# Designing a minibinder against a DUF192 protein

How does a small protein hold on to a surface that mixes exposed backbone, charged side chains and hydrophobic patches? Each polar group it covers gives up water and needs a new partner, while each nonpolar patch calls for a matching shape. This is the problem posed by our site on a DUF192 domain-containing protein from Alphaproteobacteria.

The target sequence: MKLPFFVLLLFVSSCLWEQPKQTGMTFEKTQIEILRKNAPTLELTVETAVTDAQRERGLMFRTEMDDNAGMLFDFKTPRQIGMWMANTPMSLDMFFIDDNGVIRAIFEYTVPFSRDVITVNKKMQAVLEMKAGSAKRLNISEGDVVRHPFFNVEK

The starting binder, 80 residues long: EEIKKVEIELEEDEDGEVKAKLVSGEGVEEVKVEKDDDEDTVLLIIKFDNGEEIKLPVNPKIEDVEAIKGIFIIAVHKVN

Structure prediction before any mutation:
Amino acid sequence: MKLPFFVLLLFVSSCLWEQPKQTGMTFEKTQIEILRKNAPTLELTVETAVTDAQRERGLMFRTEMDDNAGMLFDFKTPRQIGMWMANTPMSLDMFFIDDNGVIRAIFEYTVPFSRDVITVNKKMQAVLEMKAGSAKRLNISEGDVVRHPFFNVEK
Amino acid sequence: EEIKKVEIELEEDEDGEVKAKLVSGEGVEEVKVEKDDDEDTVLLIIKFDNGEEIKLPVNPKIEDVEAIKGIFIIAVHKVN
């Protein structure tokens, strides 16, 4: 039986989502490692934002998140990245990561709903966002290395 | 909650003056460049016809700058 392409898209949409929340957007999960200079390697399971739409949505409208959850924004190629807290009620720690997986800057306790652009004046490739206070709680520092296939670090 | 792209080109003349040109983007009323306190950046100011204003510190020596803002994606390209 040949179904129209339109019908197939609706069926696939229903099967792909863990639970239809009526939001229309989900983020795939991945594991990352953070090689910390003064602590054992940390393993986290985080969501990924890899399309324009996913990066634009990010953690907007979320009011809570598990302590060790996060979102890794992949900008594909090294560039100057601007992030902000528009429509984002939950304070975050933002980790700016270069193409070698090195954390070059950490912005802690970002201001909810702020429209100020947070940026690093160097080429970055990714940003990891976690609940505010995570950098201190998990002992993550500038110079620590995020290991994931997004980066040029050993796979 | 619609994604809109604003594309801006930066040119740096031989005197080090940085100018901005709007390439595309609906609702952009004005684009201008101001001096930033950081000597390695310029302050790119984008005014929208709805009264919103974005101030983006940009390193003009970086070929690509991407900022994510609410319902907008802003791309800034250096002209060779």

All structures and outcomes here are computed predictions, and none is an experimental measurement.

At the start, the binder's sixth strand pairs with the target strand carrying Gln80 and Gly82. Each candidate makes one mutation in the template, meaning the best design so far, and is compared with it.

## 1. Ile62 to Lys

Q: What is the expected effect on binding of Ile62 to Lys, in the loop before strand 6?

A: Binding is likely much impaired. Ile62 rests against target Gln80, Lys122 and Lys123, whereas the lysine candidate has no reliable placement. Putting a positive charge beside two target lysines plausibly trades packing for repulsion.

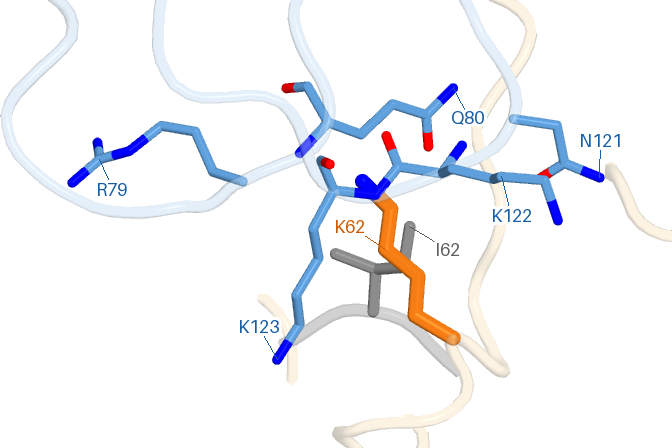
Ile62 to Lys, overlaid on the template's pose, with the old side chain grey, the new one orange and target residues, including Gln80, Lys122 and Lys123, blue. Each close-up shows one of several predicted models, with close polar atoms joined by dashes; some don't hold up in repeat predictions, and the text doesn't count them.

## 2. Glu1 to Gln

Q: How would you characterise binding after Glu1 to Gln, at the binder's amino terminus?

A: Essentially unchanged, by prediction, so the template stays. Neither side chain keeps hold of the target. Binder Phe72 gains a contact with target Trp84, without evident benefit.

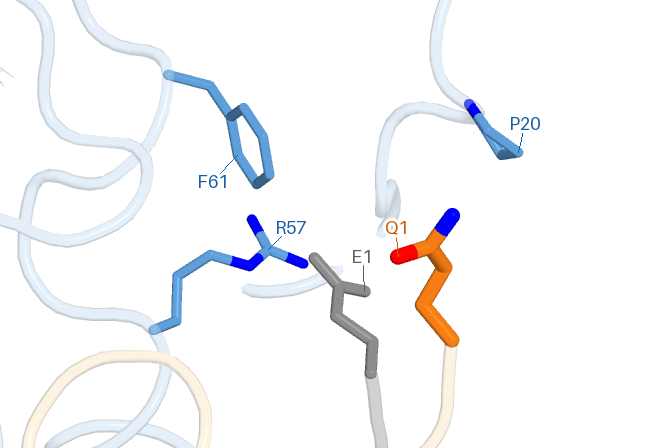
Glu1 to Gln, with target Pro20, Arg57 and Phe61.

## 3. Ile68 to Pro

Q: Is complex formation favoured or disfavoured by Ile68 to Pro, in strand 6?

A: Favoured in the prediction, and this candidate becomes the template. Ile68 lies against target Arg55, Glu56 and Phe75, and its backbone hydrogen-bonds to Gly82 and Trp84. With proline the binder shifts, losing those bonds and another from its Ile71 to target Glu56. The ring settles against target Gly82, Met83 and Trp84, where its fit and rigidity may outweigh the losses.

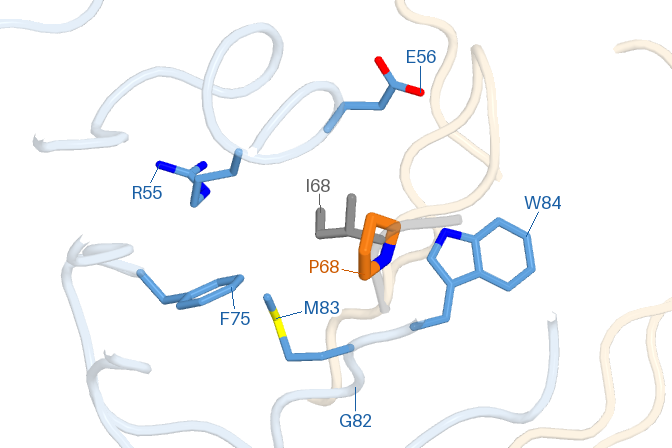
Ile68 to Pro, with target Arg55, Glu56, Phe75, Gly82, Met83 and Trp84.

## 4. Glu66 to Leu

Q: Is Glu66 to Leu, midway along strand 6, an improvement or a regression?

A: A large predicted regression. Glu66 forms salt bridges with target Arg55 and Arg79, touches Phe75 and pairs its backbone with Gln80 and Gly82, though it sits near the negative Asp52. Leucine leaves no convincing complex, and this candidate alone cannot tell us whether charge or shape is responsible.

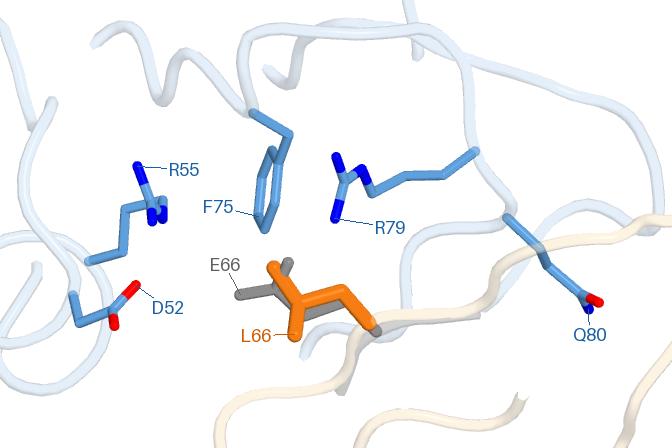
Glu66 to Leu, with target Asp52, Arg55, Phe75 and Arg79.

## 5. Ile54 to Ala

Q: What should we expect from Ile54 to Ala, in strand 5?

A: Likely much weaker binding than the template's. Ile54 reaches target Trp84, while alanine makes no lasting contact. A methyl group is probably too short to cover that aromatic surface.

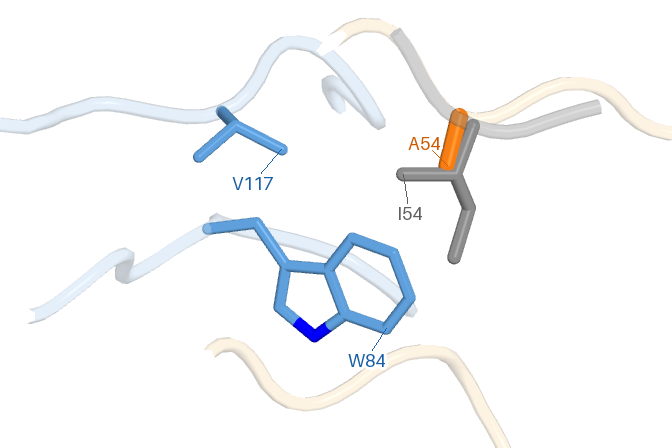
Ile54 to Ala, with target Trp84 and Val117.

## 6. Pro57 to Met

Q: How does binding respond to Pro57 to Met, also in strand 5?

A: It is predicted to be severely impaired. Pro57 sits against target Thr119 and makes a backbone hydrogen bond to Gln80. With methionine, the binder's placement becomes uncertain. The compact ring may set the backbone for that bond in a way a long, flexible residue cannot.

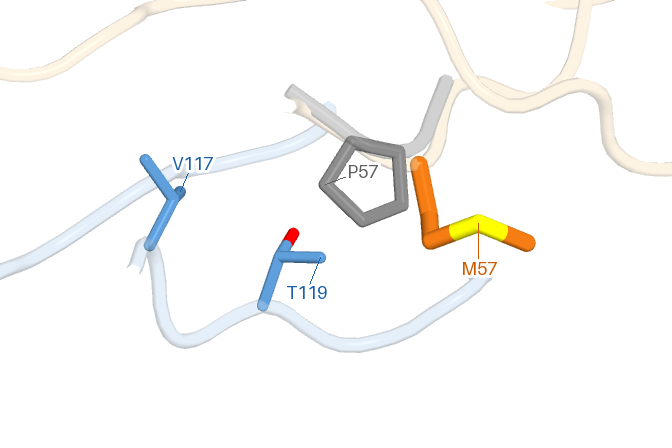
Pro57 to Met, with target Val117 and Thr119.

## 7. Glu52 to Ala

Q: Does Glu52 to Ala, in strand 5, favour or disfavour the complex?

A: The modelled complex is disfavoured. Glu52 forms a salt bridge with target Arg115, and alanine offers no stable contact in return. The lost charge pair is the likely cost.

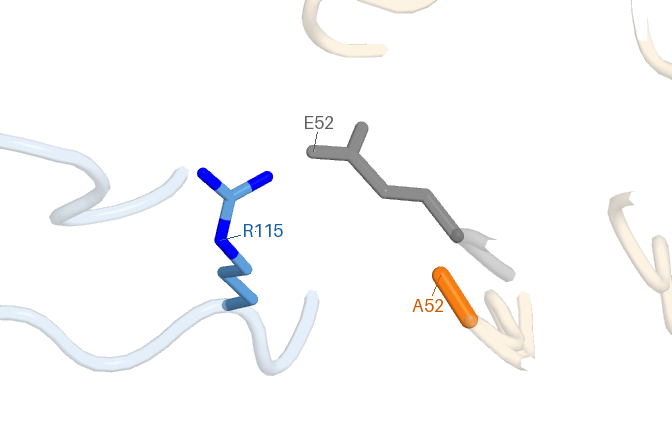
Glu52 to Ala, with target Arg115.

## 8. Val65 to Leu

Q: For binding, is Val65 to Leu, in strand 6, a step forward or back?

A: A long step back, as computed. Val65 leans on target Gln80, while the leucine candidate finds no dependable pose. Valine branches next to the backbone and suits strands, so the bulkier leucine may disturb the pairing strand or crowd its neighbours.

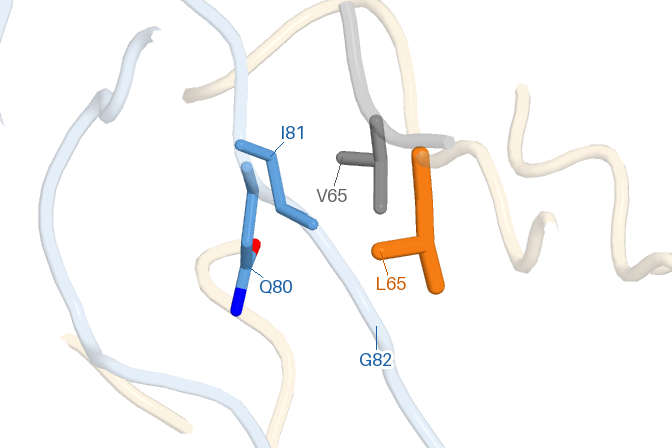
Val65 to Leu, with target Gln80, Ile81 and Gly82.

## 9. Glu52 to Lys

Q: What is the expected outcome of Glu52 to Lys?

A: Binding is likely impaired relative to the template. The salt bridge from strand 5 to target Arg115 gives way to two neighbouring positive charges. Binder Lys69 gains a salt bridge with target Glu129, which apparently does not compensate.

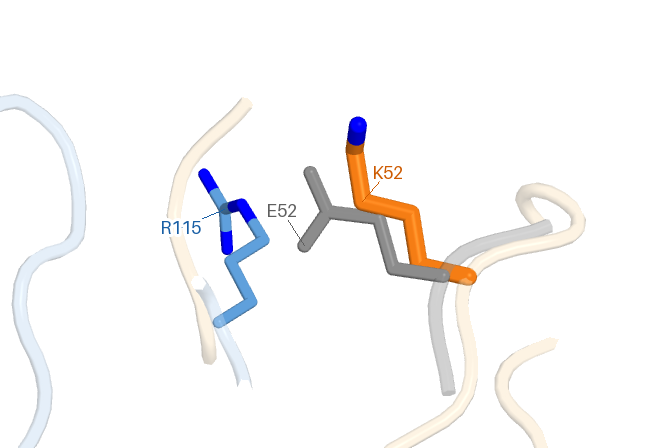
Glu52 to Lys, with target Arg115.

## 10. Glu52 to Tyr

Q: How would you describe binding with Glu52 to Tyr?

A: Impaired, according to the prediction. Tyrosine lies against target Arg115 but cannot form glutamate's salt bridge. Small, positive and aromatic replacements all fall short, suggesting that negative charge is what matters here.

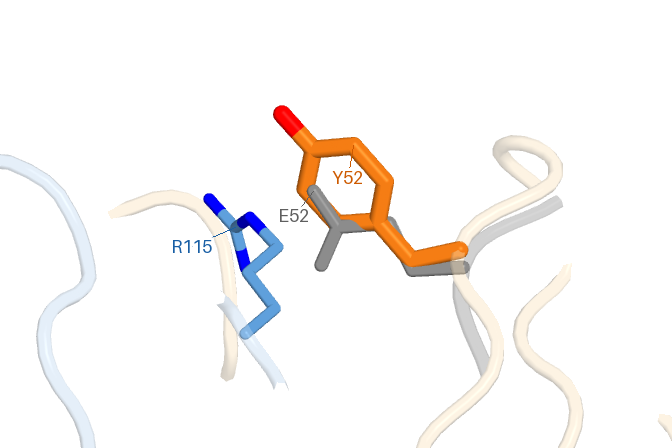
Glu52 to Tyr, with target Arg115.

## 11. Gly70 to Leu

Q: Is association favoured or disfavoured by Gly70 to Leu, in the loop after strand 6?

A: Strongly disfavoured in the model. Gly70 only grazes target Glu56, yet leucine leaves no well-defined complex. So light a contact explains little. The turn may need backbone angles that glycine adopts easily, or lack room for a side chain.

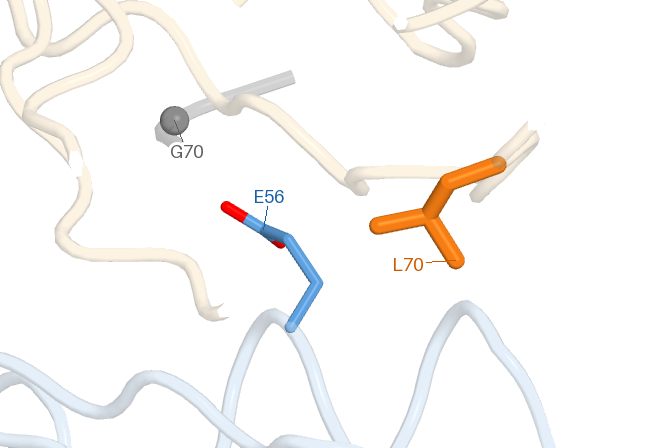
Gly70 to Leu, overlaid on the template's pose, with target Glu56.

## 12. Lys69 to Leu

Q: Is Lys69 to Leu, at the end of strand 6, an improvement or a regression?

A: A predicted improvement, carried forward with Pro68 as the new template. Lys69 contacts target Trp84 but brings its positive charge close to Arg115. Leucine keeps the tryptophan contact and presumably relieves the repulsion.

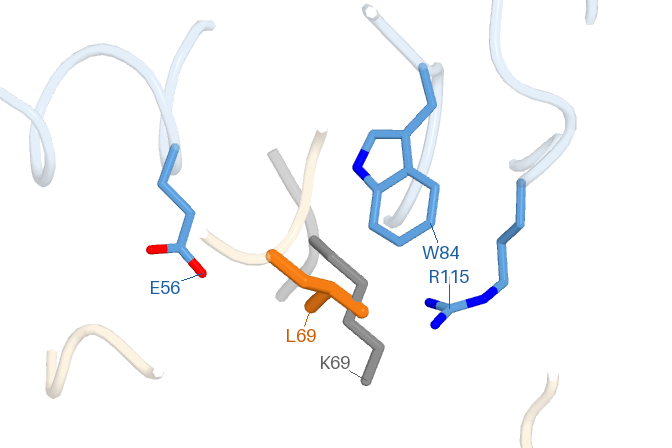
Lys69 to Leu, with target Glu56, Trp84 and Arg115.

## 13. Thr41 to Ile

Q: What binding outcome do you expect for Thr41 to Ile, in a binder loop?

A: Likely far weaker binding. Threonine just brushes target Asn121, and isoleucine meets it more fully, so the contacts do not explain the drop. A hydrophobic group may simply be a poor partner for that polar amide.

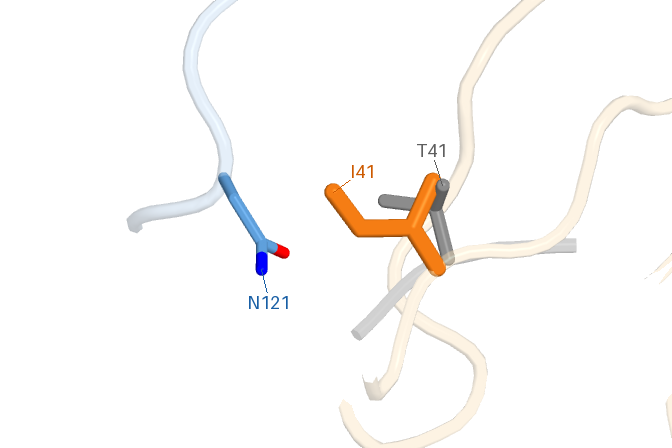
Thr41 to Ile, with target Asn121.

## 14. Ile71 to Pro

Q: How would you characterise Ile71 to Pro, in the loop between strands 6 and 7?

A: Predicted binding is greatly improved, and the mutation joins the template. Ile71 has no persistent target contact, and proline only skims target Glu56. The gains come nearby: binder Leu69 meets target Met83, the backbone of binder Gly70 hydrogen-bonds to target Trp84, and binder Ile73 rests on target Asp52. Proline probably shapes the turn so that its neighbours can engage.

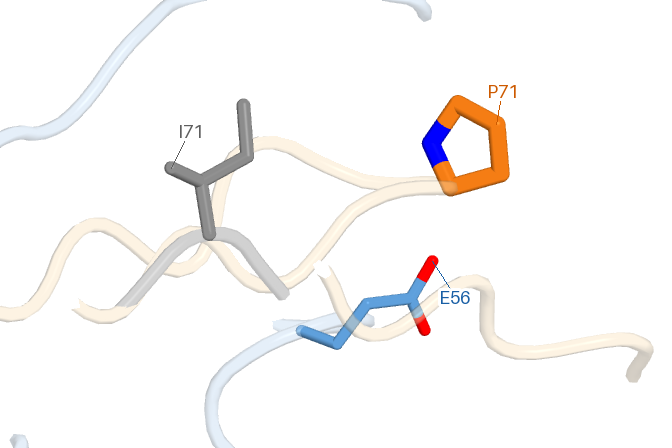
Ile71 to Pro, with the previous binder overlaid on the new pose beside target Glu56.

## 15. Pro71 to His

Q: Does Pro71 to His, in the same loop, favour or disfavour complex formation?

A: Formation is predicted to be disfavoured. Both residues touch target Glu56 only lightly, but with histidine, binder Gly70 loses its bond to target Trp84 and binder Ile73 loses contact with target Glu56. This supports the idea that proline acts through the loop's shape.

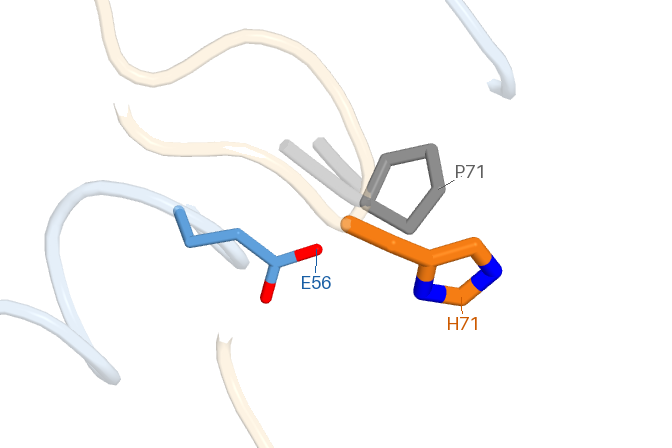
Pro71 to His, with target Glu56.

## 16. Glu66 to Met

Q: Is Glu66 to Met, in strand 6, an improvement or a regression?

A: Neither; predicted binding is on par, and the template keeps glutamate. Methionine retains the contact with target Phe75 and the backbone pairing with Gln80 and Gly82. It gives up the salt bridges to target Arg55 and Arg79 but removes a negative charge near Asp52, while binder Glu63 gains a salt bridge with target Lys123. These changes may balance. Since charge proves dispensable here, leucine's poor showing more likely reflects its branched shape, although it is tested on an earlier template.

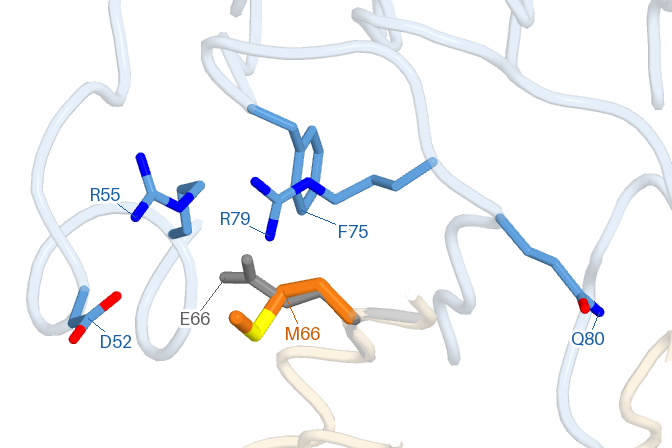
Glu66 to Met, with target Asp52, Arg55, Phe75 and Arg79.

## What this target wants

The best design combines Ile68 to Pro, Lys69 to Leu and Ile71 to Pro. Its interface is confidently modelled, and it is predicted to bind far better than the starting binder.

Its sequence: EEIKKVEIELEEDEDGEVKAKLVSGEGVEEVKVEKDDDEDTVLLIIKFDNGEEIKLPVNPKIEDVEAPLGPFIIAVHKVN

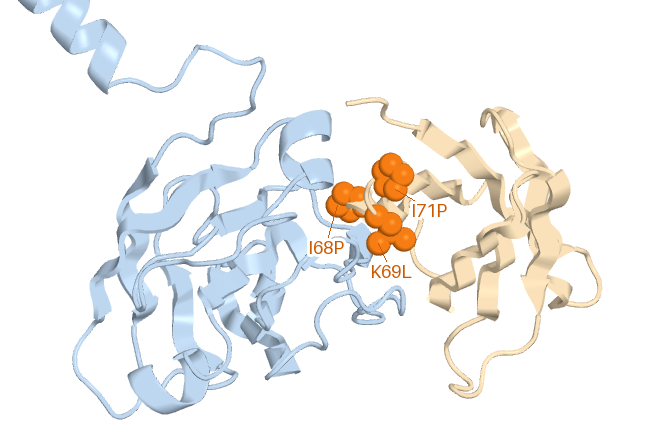
The final complex, with the target pale blue, the binder pale orange and the mutated side chains Pro68, Leu69 and Pro71 as orange spheres.

The predictions favour a binder whose backbone at positions 64 and 66 pairs with the target strand at Gln80 and Gly82. Between them, valine is preferred at 65, while 66 accepts glutamate or methionine against target Phe75. Nonpolar side chains at binder Ile54, Pro68 and Leu69 cover the patch around target Met83 and Trp84, helped by a turn built from Gly70 and Pro71. Around this centre, the predictions favour a negative charge at 52 facing target Arg115, proline at 57 against target Thr119, isoleucine at 62 against target Lys122 and Lys123, and the small, polar threonine at 41 beside target Asn121.

They argue against positive charge at binder positions 52, 62 and 69, all near basic target residues. They also disfavour trimming Ile54, replacing Pro57 or Pro71, and introducing isoleucine at 41 or leucine at 65, 66 or 70.